User: The target is a GFA family protein from Pleomorphomonadaceae: MTGHVLTGGCLCGSIRYEFDASEAVVDLCHCATCRKSTGGATVAWAQVKPSAFALTRGVPAKYQSSSKGWRHFCGRCGGQLFMSDPAGHSIGVTVGSLDDADAVTLSAHGWDGSRPRWLCLSDDLPRYPADPPYDEVD

The starting binder is a nanobody, numbered sequentially along its chain: QVQLVESGGGLVQPGGSLRLSCVDSRSSFSMYTMNWYRQAPGKERELVAALSDDGDTYYADSVKGRFTISRDNAKNTVYLQMRDLKPEDTAVYYCNLKIRFSRRRGPWGQGTQVTVSS

Co-folded model of the target and the binder:
């Protein structure tokens, strides 16, 4: 694959992945579930098509956090890596697990209505109380 | 295609209650947020409540404490329980879904009218 391939993995190196970032969109999610699942104050996600994503080392552990959503993490070190939908429509990769976190550009804030009050961010990006606006699909 | 149908609206006096329903007849399932919007005459459509697939909730300040969003996965139905209704809650209410990480949402339906008259 040529173009914008990004790589990443867990802290201990047991799990590695790559994805084509050519069409990736990156948002911060300030929701409570993202905080509890990672232990971080917020999570940046790179949104990718499943066909653009591949594991290159190891097999992560997984936790089903909802009827459709699976959160994948390293069973050895606990690193949170990506979230997927078994129906095959979407993958979200944690920006914190990228080898080069500066290789992406943040586009918006989602679930800003749930952001801890003490977390002050000074960017001029759009902020949405829940999900960002999405394009209607015919 | 996702196909959502809103129901449960009607005419109610101030202080009354209504429960709106949103049925996903296709039973098509991805990680999605179910949203309730409303649009009053002459105003823009506004988000009033959201429920993520993981159970996170959002309520607009104007409805917080009075409205409750919930979901019955066995019936593929999302509810908006509205209590202590006020004339300013008068609007057409729409449900709409958004699919996480794919940046797609379903088309708008016809909505259901809620009228609160004093």
């Amino acid at each position: 694959m040529t173009g914008h391939v990004l790589t990443g993995g867990c802290l201990c190196g047991s799990i590695r992945y790559e994805f084509d970032a050519s069409e990736a969109v990156v948002d911060l999610c300030h929701c409570a579930t993202c905080r509890k699942s990672t232990g971080g104050a917020t999570v940046a996600w790179a949104q990718v098509k499943p066909s653009a994503f591949a594991l290159t080392r190891g097999v992560p552990a997984k936790y089903q956090s909802s009827s459709k959503g699976w959160r994948h993490f390293c069973g050895r070190c606990g690193g949170q890596l990506f979230m997927s939908d078994p129906a095959g429509h979407s993958i979200g990769v944690t920006v914190g697990s990228l080898d080069d976190a500066d290789a992406v550009t943040l586009s918006a804030h989602g679930w800003d209505g749930s952001r801890p009050r003490w977390l002050c961010l000074s960017d001029d990006l759009p902020r949405y109380p829940a999900d960002p606006p999405y394009d209607e699909v015919d | 295609q996702v196909q959502l149908v809103e129901s449960g609206g009607g005419l109610v006096q101030p202080g009354g209650s209504l429960r709106l329903s949103c049925v996903d007849s296709r039973s098509s399932f991805s990680m999605y947020t179910m949203n309730w919007y409303r649009q009053a005459p002459g105003k823009e459509r506004e988000l009033v409540a959201a429920l993520s697939d993981d159970g996170d909730t959002y309520y607009a300040d104007s409805v917080k404490g009075r409205f409750t969003i919930s979901r019955d996965n066995a019936k593929n139905t999302v509810y908006l329980q509205m209590r202590d209704l006020k004339p300013e809650d008068t609007a057409v209410y729409y449900c709409n879904l958004k699919i996480r990480f794919s940046r797609r949402r379903g088309p708008w339906g016809q909505g259901t009218q809620v009228t609160v008259s004093s």

Reply: Nothing here comes from an assay; every structure and effect on binding is a model's prediction.

User: How does the first candidate, F29W+D54T, alter the interaction with the target?

Reply: The predicted interaction is greatly diminished. In CDR2, D54 forms a salt bridge with target R71 and hydrogen bonds with target S65 and S66. Threonine trades these for a hydrogen bond to target T33. In CDR1, W29 loses the faint contacts of F29. The missing charge is a plausible cause, though this pair alone cannot establish that.

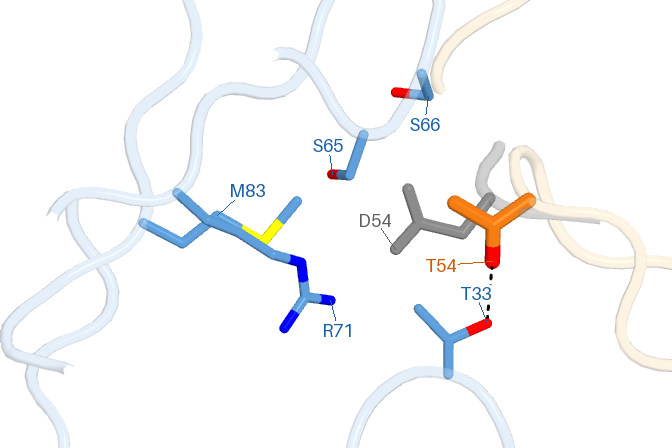
D54T, with the old side chain in gray, the new in orange, and target T33, S65, S66, R71 and M83 in blue. Throughout, dashed lines are the polar contacts of just the one model drawn; the text goes by what most predictions agree on, which may be fewer bonds.

User: Where does T57Y+S102Y land relative to the incumbent, still the starting design?

Reply: Below it, by prediction. CDR2 position 57 only grazes target W111 and S114 either way. In CDR3, Y102 rests against target H89, where serine makes little contact. Elsewhere, however, binder M31 loses target G69 and M83, and binder D53 loses its hydrogen bond to the target's K68 backbone.

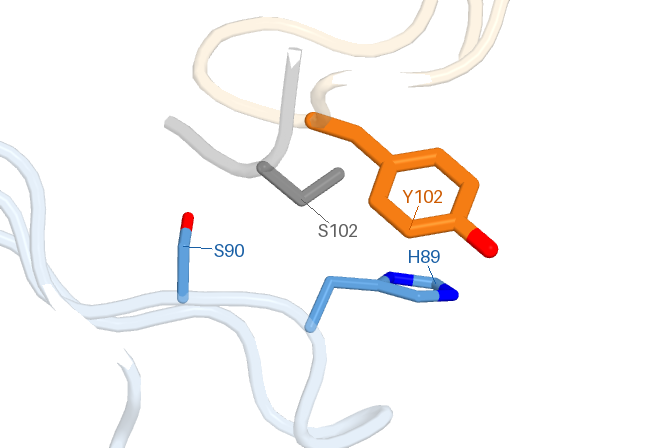
S102Y beside target H89 and S90.

User: Gain, loss or no difference from S102M?

Reply: A large predicted loss. S102 only brushes target Q47 and S90, and the methionine variant cannot be placed reliably on the target, so contacts offer no explanation.

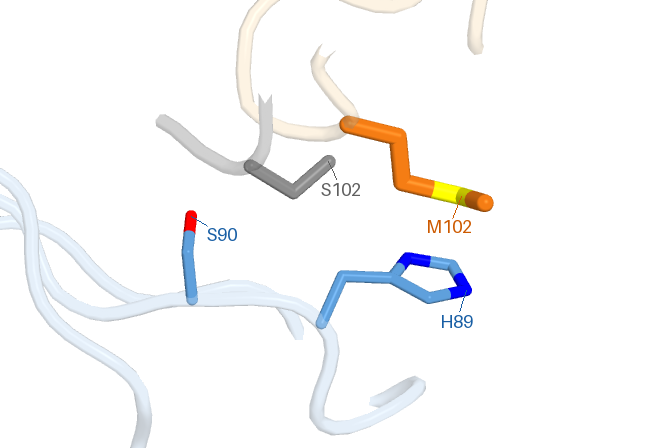
S102M with target H89 and S90.

User: True or false: D53Y+T57I makes the nanobody a weaker binder.

Reply: True, it is predicted to be far weaker. In CDR2, D53 hydrogen-bonds to target S66, S67 and the K68 backbone. Tyrosine lies against target S66, K68, G69 and M83 without those bonds, while I57 stays peripheral. This polar loop probably suits a small acceptor better than a ring, though neither change is isolated.

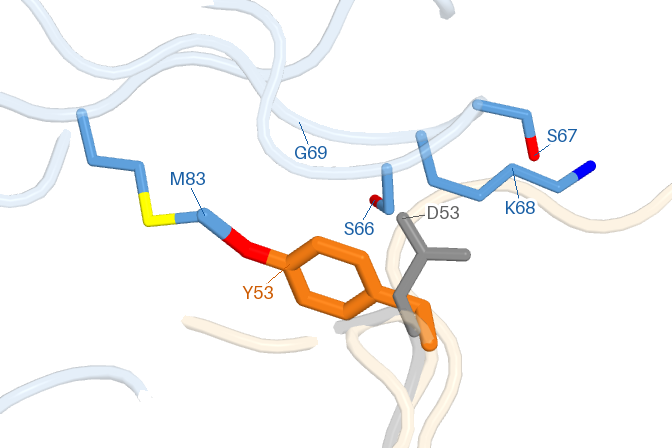
D53Y among target S66, S67, K68, G69 and M83.

User: If F29W goes in alone, is the complex more or less stable?

Reply: More stable, as modelled, so this becomes the incumbent. F29 skims target K68, D85 and A87, whereas the larger tryptophan settles against target H89. The backbone of binder S102 also gains a hydrogen bond to target Q47. This points to D54T as the harmful part of the first candidate.

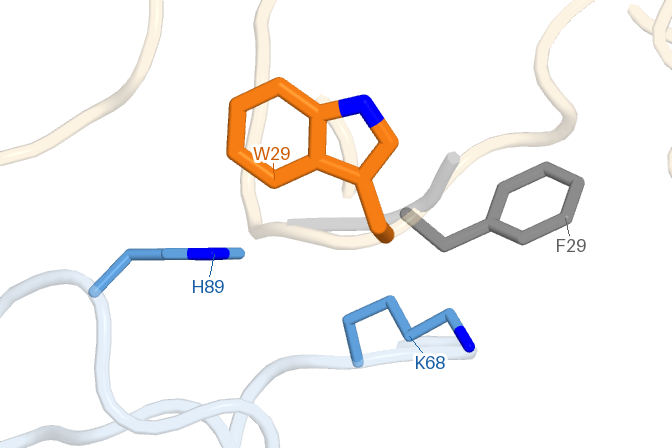
F29W near target K68 and H89.

User: What does adding Y58N+R105K do to the interaction?

Reply: It diminishes it, in the prediction. CDR2 position 58 still touches target W111 and P129, but without an aromatic face to offer those rings. In CDR3, lysine remains against target D135 yet loses arginine's salt bridge to it and contact with target P133. Either change could be responsible.

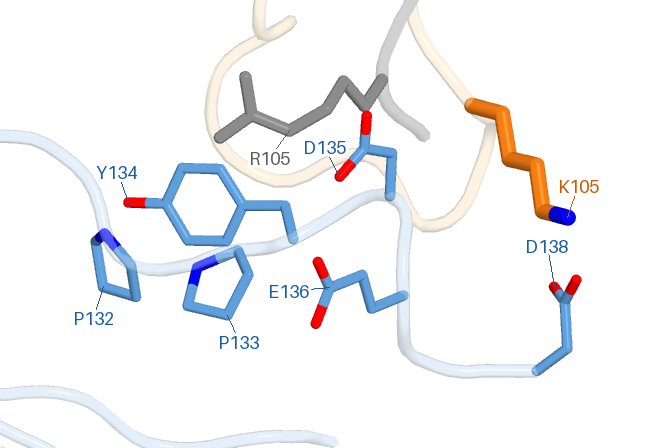
R105K along target P132 to E136 and D138.

User: Where does F101L fall against the incumbent?

Reply: Far below it in predicted binding. F101 in CDR3 occupies a pocket lined by target W45, Q47, M83, I91 and G92. Leucine retains only M83 of these, adding a backbone hydrogen bond to target S90. It seems unable to fill the space as a flat ring does.

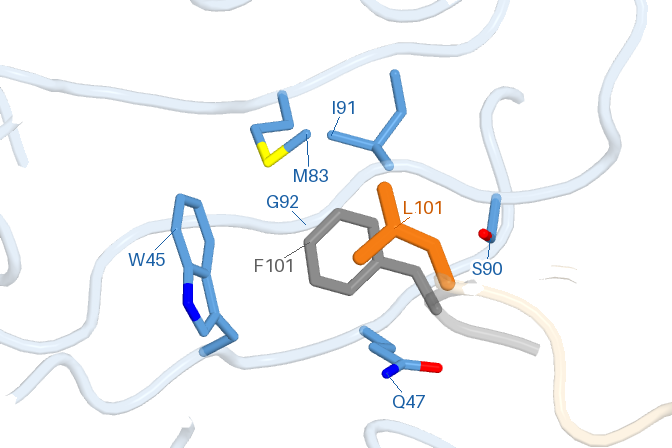
F101L with target W45, Q47, M83, S90, I91 and G92.

User: Is D54E a gain, a loss or neither?

Reply: A predicted gain, and it joins F29W in the incumbent. Glutamate preserves the salt bridge to target R71, the hydrogen bond to target S65 and the contact with target T33, and adds packing against S65 and M83. Its extra methylene apparently gives a closer fit while keeping the charge that threonine lacks.

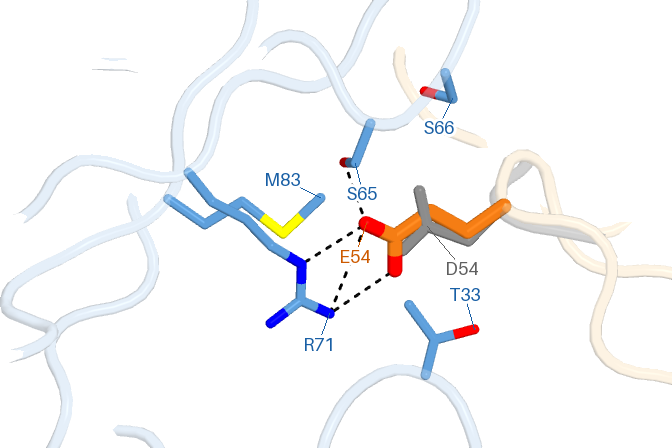
D54E among target T33, S65, S66, R71 and M83.

User: True or false: R100L+R105Q weakens binding.

Reply: True, computed binding weakens. In CDR3, L100 loses the backbone hydrogen bond that R100 makes to target S90. Q105 gives up the salt bridge to target D135 but hydrogen-bonds to the target backbone at Y134, D135 and V137. Binder S30 also loses its bond to target D85. The pair leaves each change's share unclear.

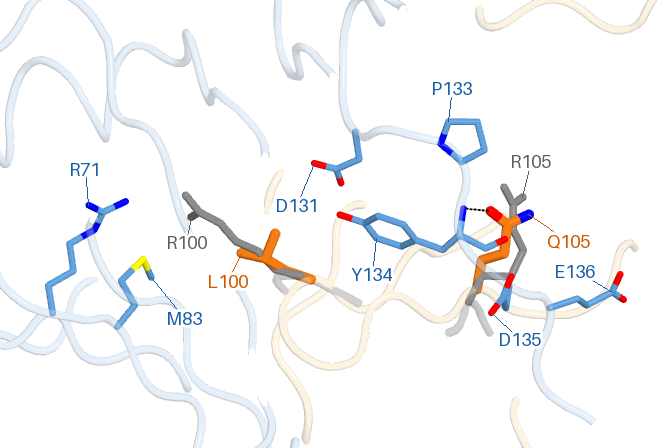
R100L+R105Q with target R71, M83, D131 and P133 to E136.

User: With R104L, is the complex more or less stable?

Reply: About equally stable in the model, so the incumbent stays. R104 in CDR3 only grazes target H89 and E136, and leucine finds no lasting contact, so little seems to be at stake.

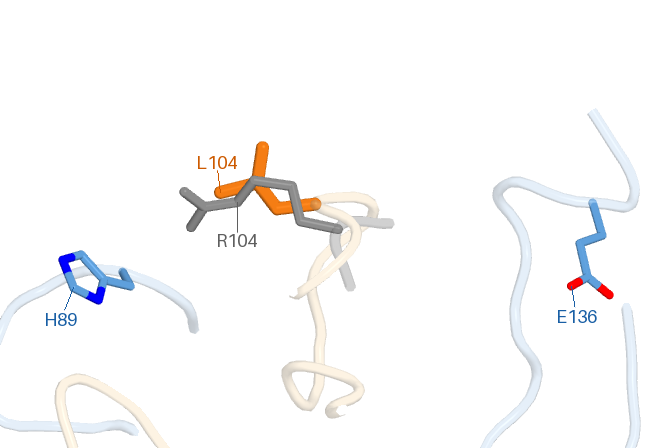
R104L near target H89 and E136.

User: How does K98F affect the interaction?

Reply: The modelled interaction is diminished. K98 in CDR3 lies against target D131. Phenylalanine keeps that contact and adds target Y134, but binder E54 loses target M83 and binder F101 loses target I91. Those shifts, or removing a positive charge beside an aspartate, may outweigh the new contacts.

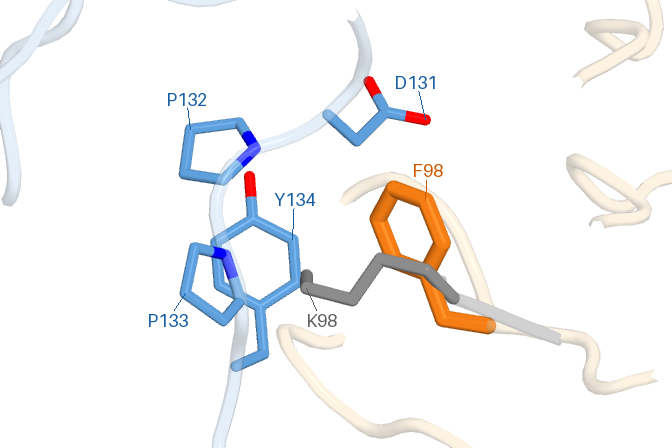
K98F beside target D131, P132, P133 and Y134.

User: Where does R100L alone land relative to the incumbent?

Reply: Far below it, by prediction. R100 sits near target R71, so removing its like charge might look helpful. Yet the backbone hydrogen bond to target S90 disappears again, and binder M31 loses target S84. Arginine may support the loop's shape. The milder loss from R100L+R105Q suggests that glutamine partly compensates there.

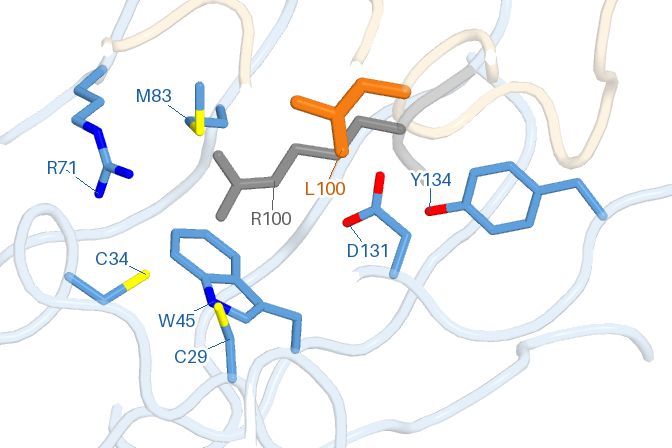
R100L with target W45, R71, M83, D131 and Y134.

User: Gain, loss or no difference from F101I?

Reply: A predicted loss. Isoleucine touches target S84, S90 and I91, giving up the ring's contacts with W45, Q47, M83 and G92. As with leucine, hydrophobicity alone appears insufficient for this pocket.

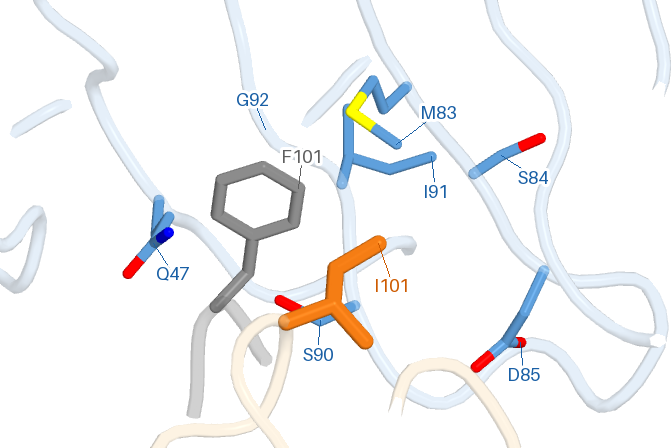
F101I with target Q47, M83, S84, S90, I91 and G92.

User: True or false: R105Q+G106T makes a weaker binder.

Reply: False, it is predicted to bind more strongly, and both changes enter the incumbent. In place of the salt bridge to target D135, Q105 hydrogen-bonds to the target's Y134 backbone, lies against Y134 and E136, and pairs its own backbone with D135 and V137. T106 brushes target E136 and V137, where glycine has no stable contact. Binder K98 gains hydrogen bonds to the target backbone at D131 and P132, and binder R103 gains a salt bridge to target D27. CDR3 seems better aligned with the target's C-terminal tail.

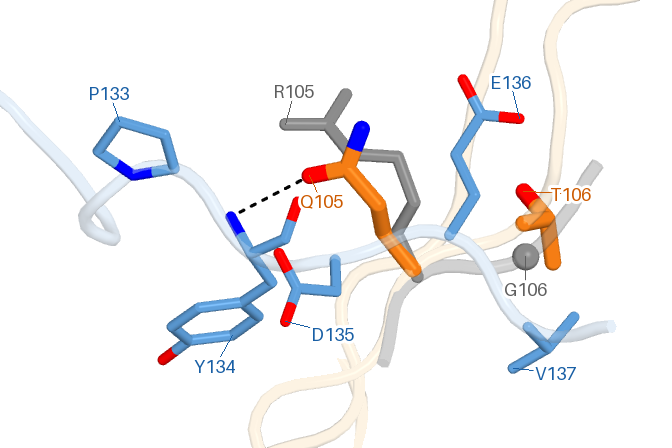
R105Q+G106T along target P133 to V137.

User: If Q105R goes in with T106 retained, is the complex more or less stable?

Reply: Less stable, as computed. Arginine's backbone pairs with target E136 and D138 instead of D135 and V137, a shift of one residue, and those new bonds from binder K98 and R103 vanish. Glutamine itself therefore contributes, probably by setting the alignment, even though the acidic tail might seem to invite arginine.

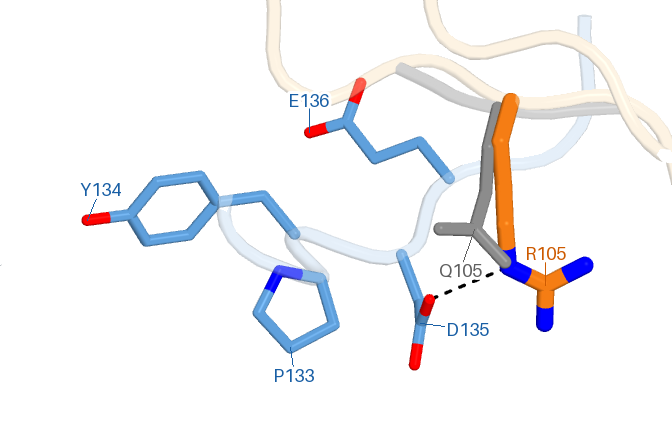
Q105R beside target P133, Y134, D135 and E136.

User: How does F101Y alter the interaction?

Reply: It is predicted to diminish it. Tyrosine touches target M83 and D85 but loses W45, Q47, I91 and G92, while binder M31 loses its packing against target M83, S84 and D85. The added hydroxyl probably fits the pocket poorly and redirects the ring.

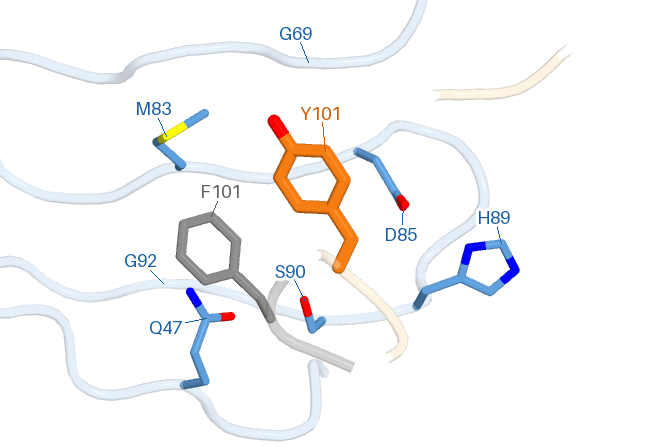
F101Y with target Q47, M83, D85, H89, S90 and G92.

User: Which design is best overall?

Reply: The one carrying F29W+D54E+R105Q+G106T, predicted to bind far better than the start: QVQLVESGGGLVQPGGSLRLSCVDSRSSWSMYTMNWYRQAPGKERELVAALSDEGDTYYADSVKGRFTISRDNAKNTVYLQMRDLKPEDTAVYYCNLKIRFSRRQTPWGQGTQVTVSS

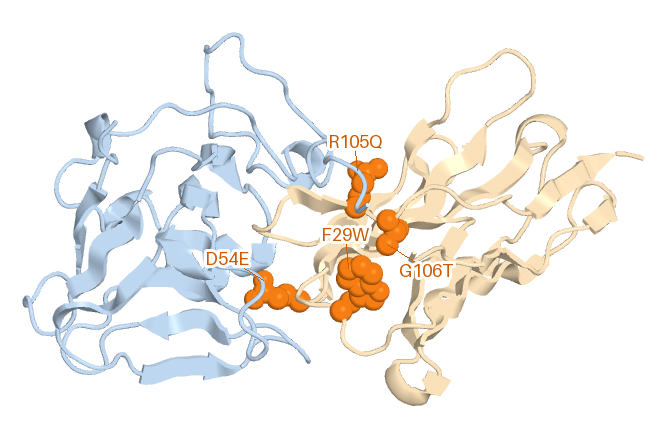
The whole final complex, with the target pale blue, the binder pale orange, and side chains that differ from the start as orange spheres.

User: What does this target want from a binder?

Reply: In CDR1, the predictions favor tryptophan at 29, alongside S30 and M31, which meet the target around D85. In CDR2, they favor acidic hydrogen-bond acceptors: D53 at target S66, and glutamate at 54 reaching target S65 and R71. Binder D56 bonds to target A32 and T33, though no candidate varies it, and aromatic binder Y58 covers target W111 and P129.

In CDR3, they favor lysine at 98 beside target D131, arginine at 100 with its backbone bonded to target S90, and phenylalanine at 101 in the pocket around target W45 and M83. Neutral glutamine at 105, accompanied by T106, pairs with the target's tail, while binder R103 reaches target D27. Binder position 104 tolerates leucine.

The predictions argue against removing the CDR2 carboxylates, making 98 or 100 hydrophobic, replacing F101 even with similar residues, putting bulky side chains at 102, or choosing a positive residue at 105 merely because the target's tail is acidic.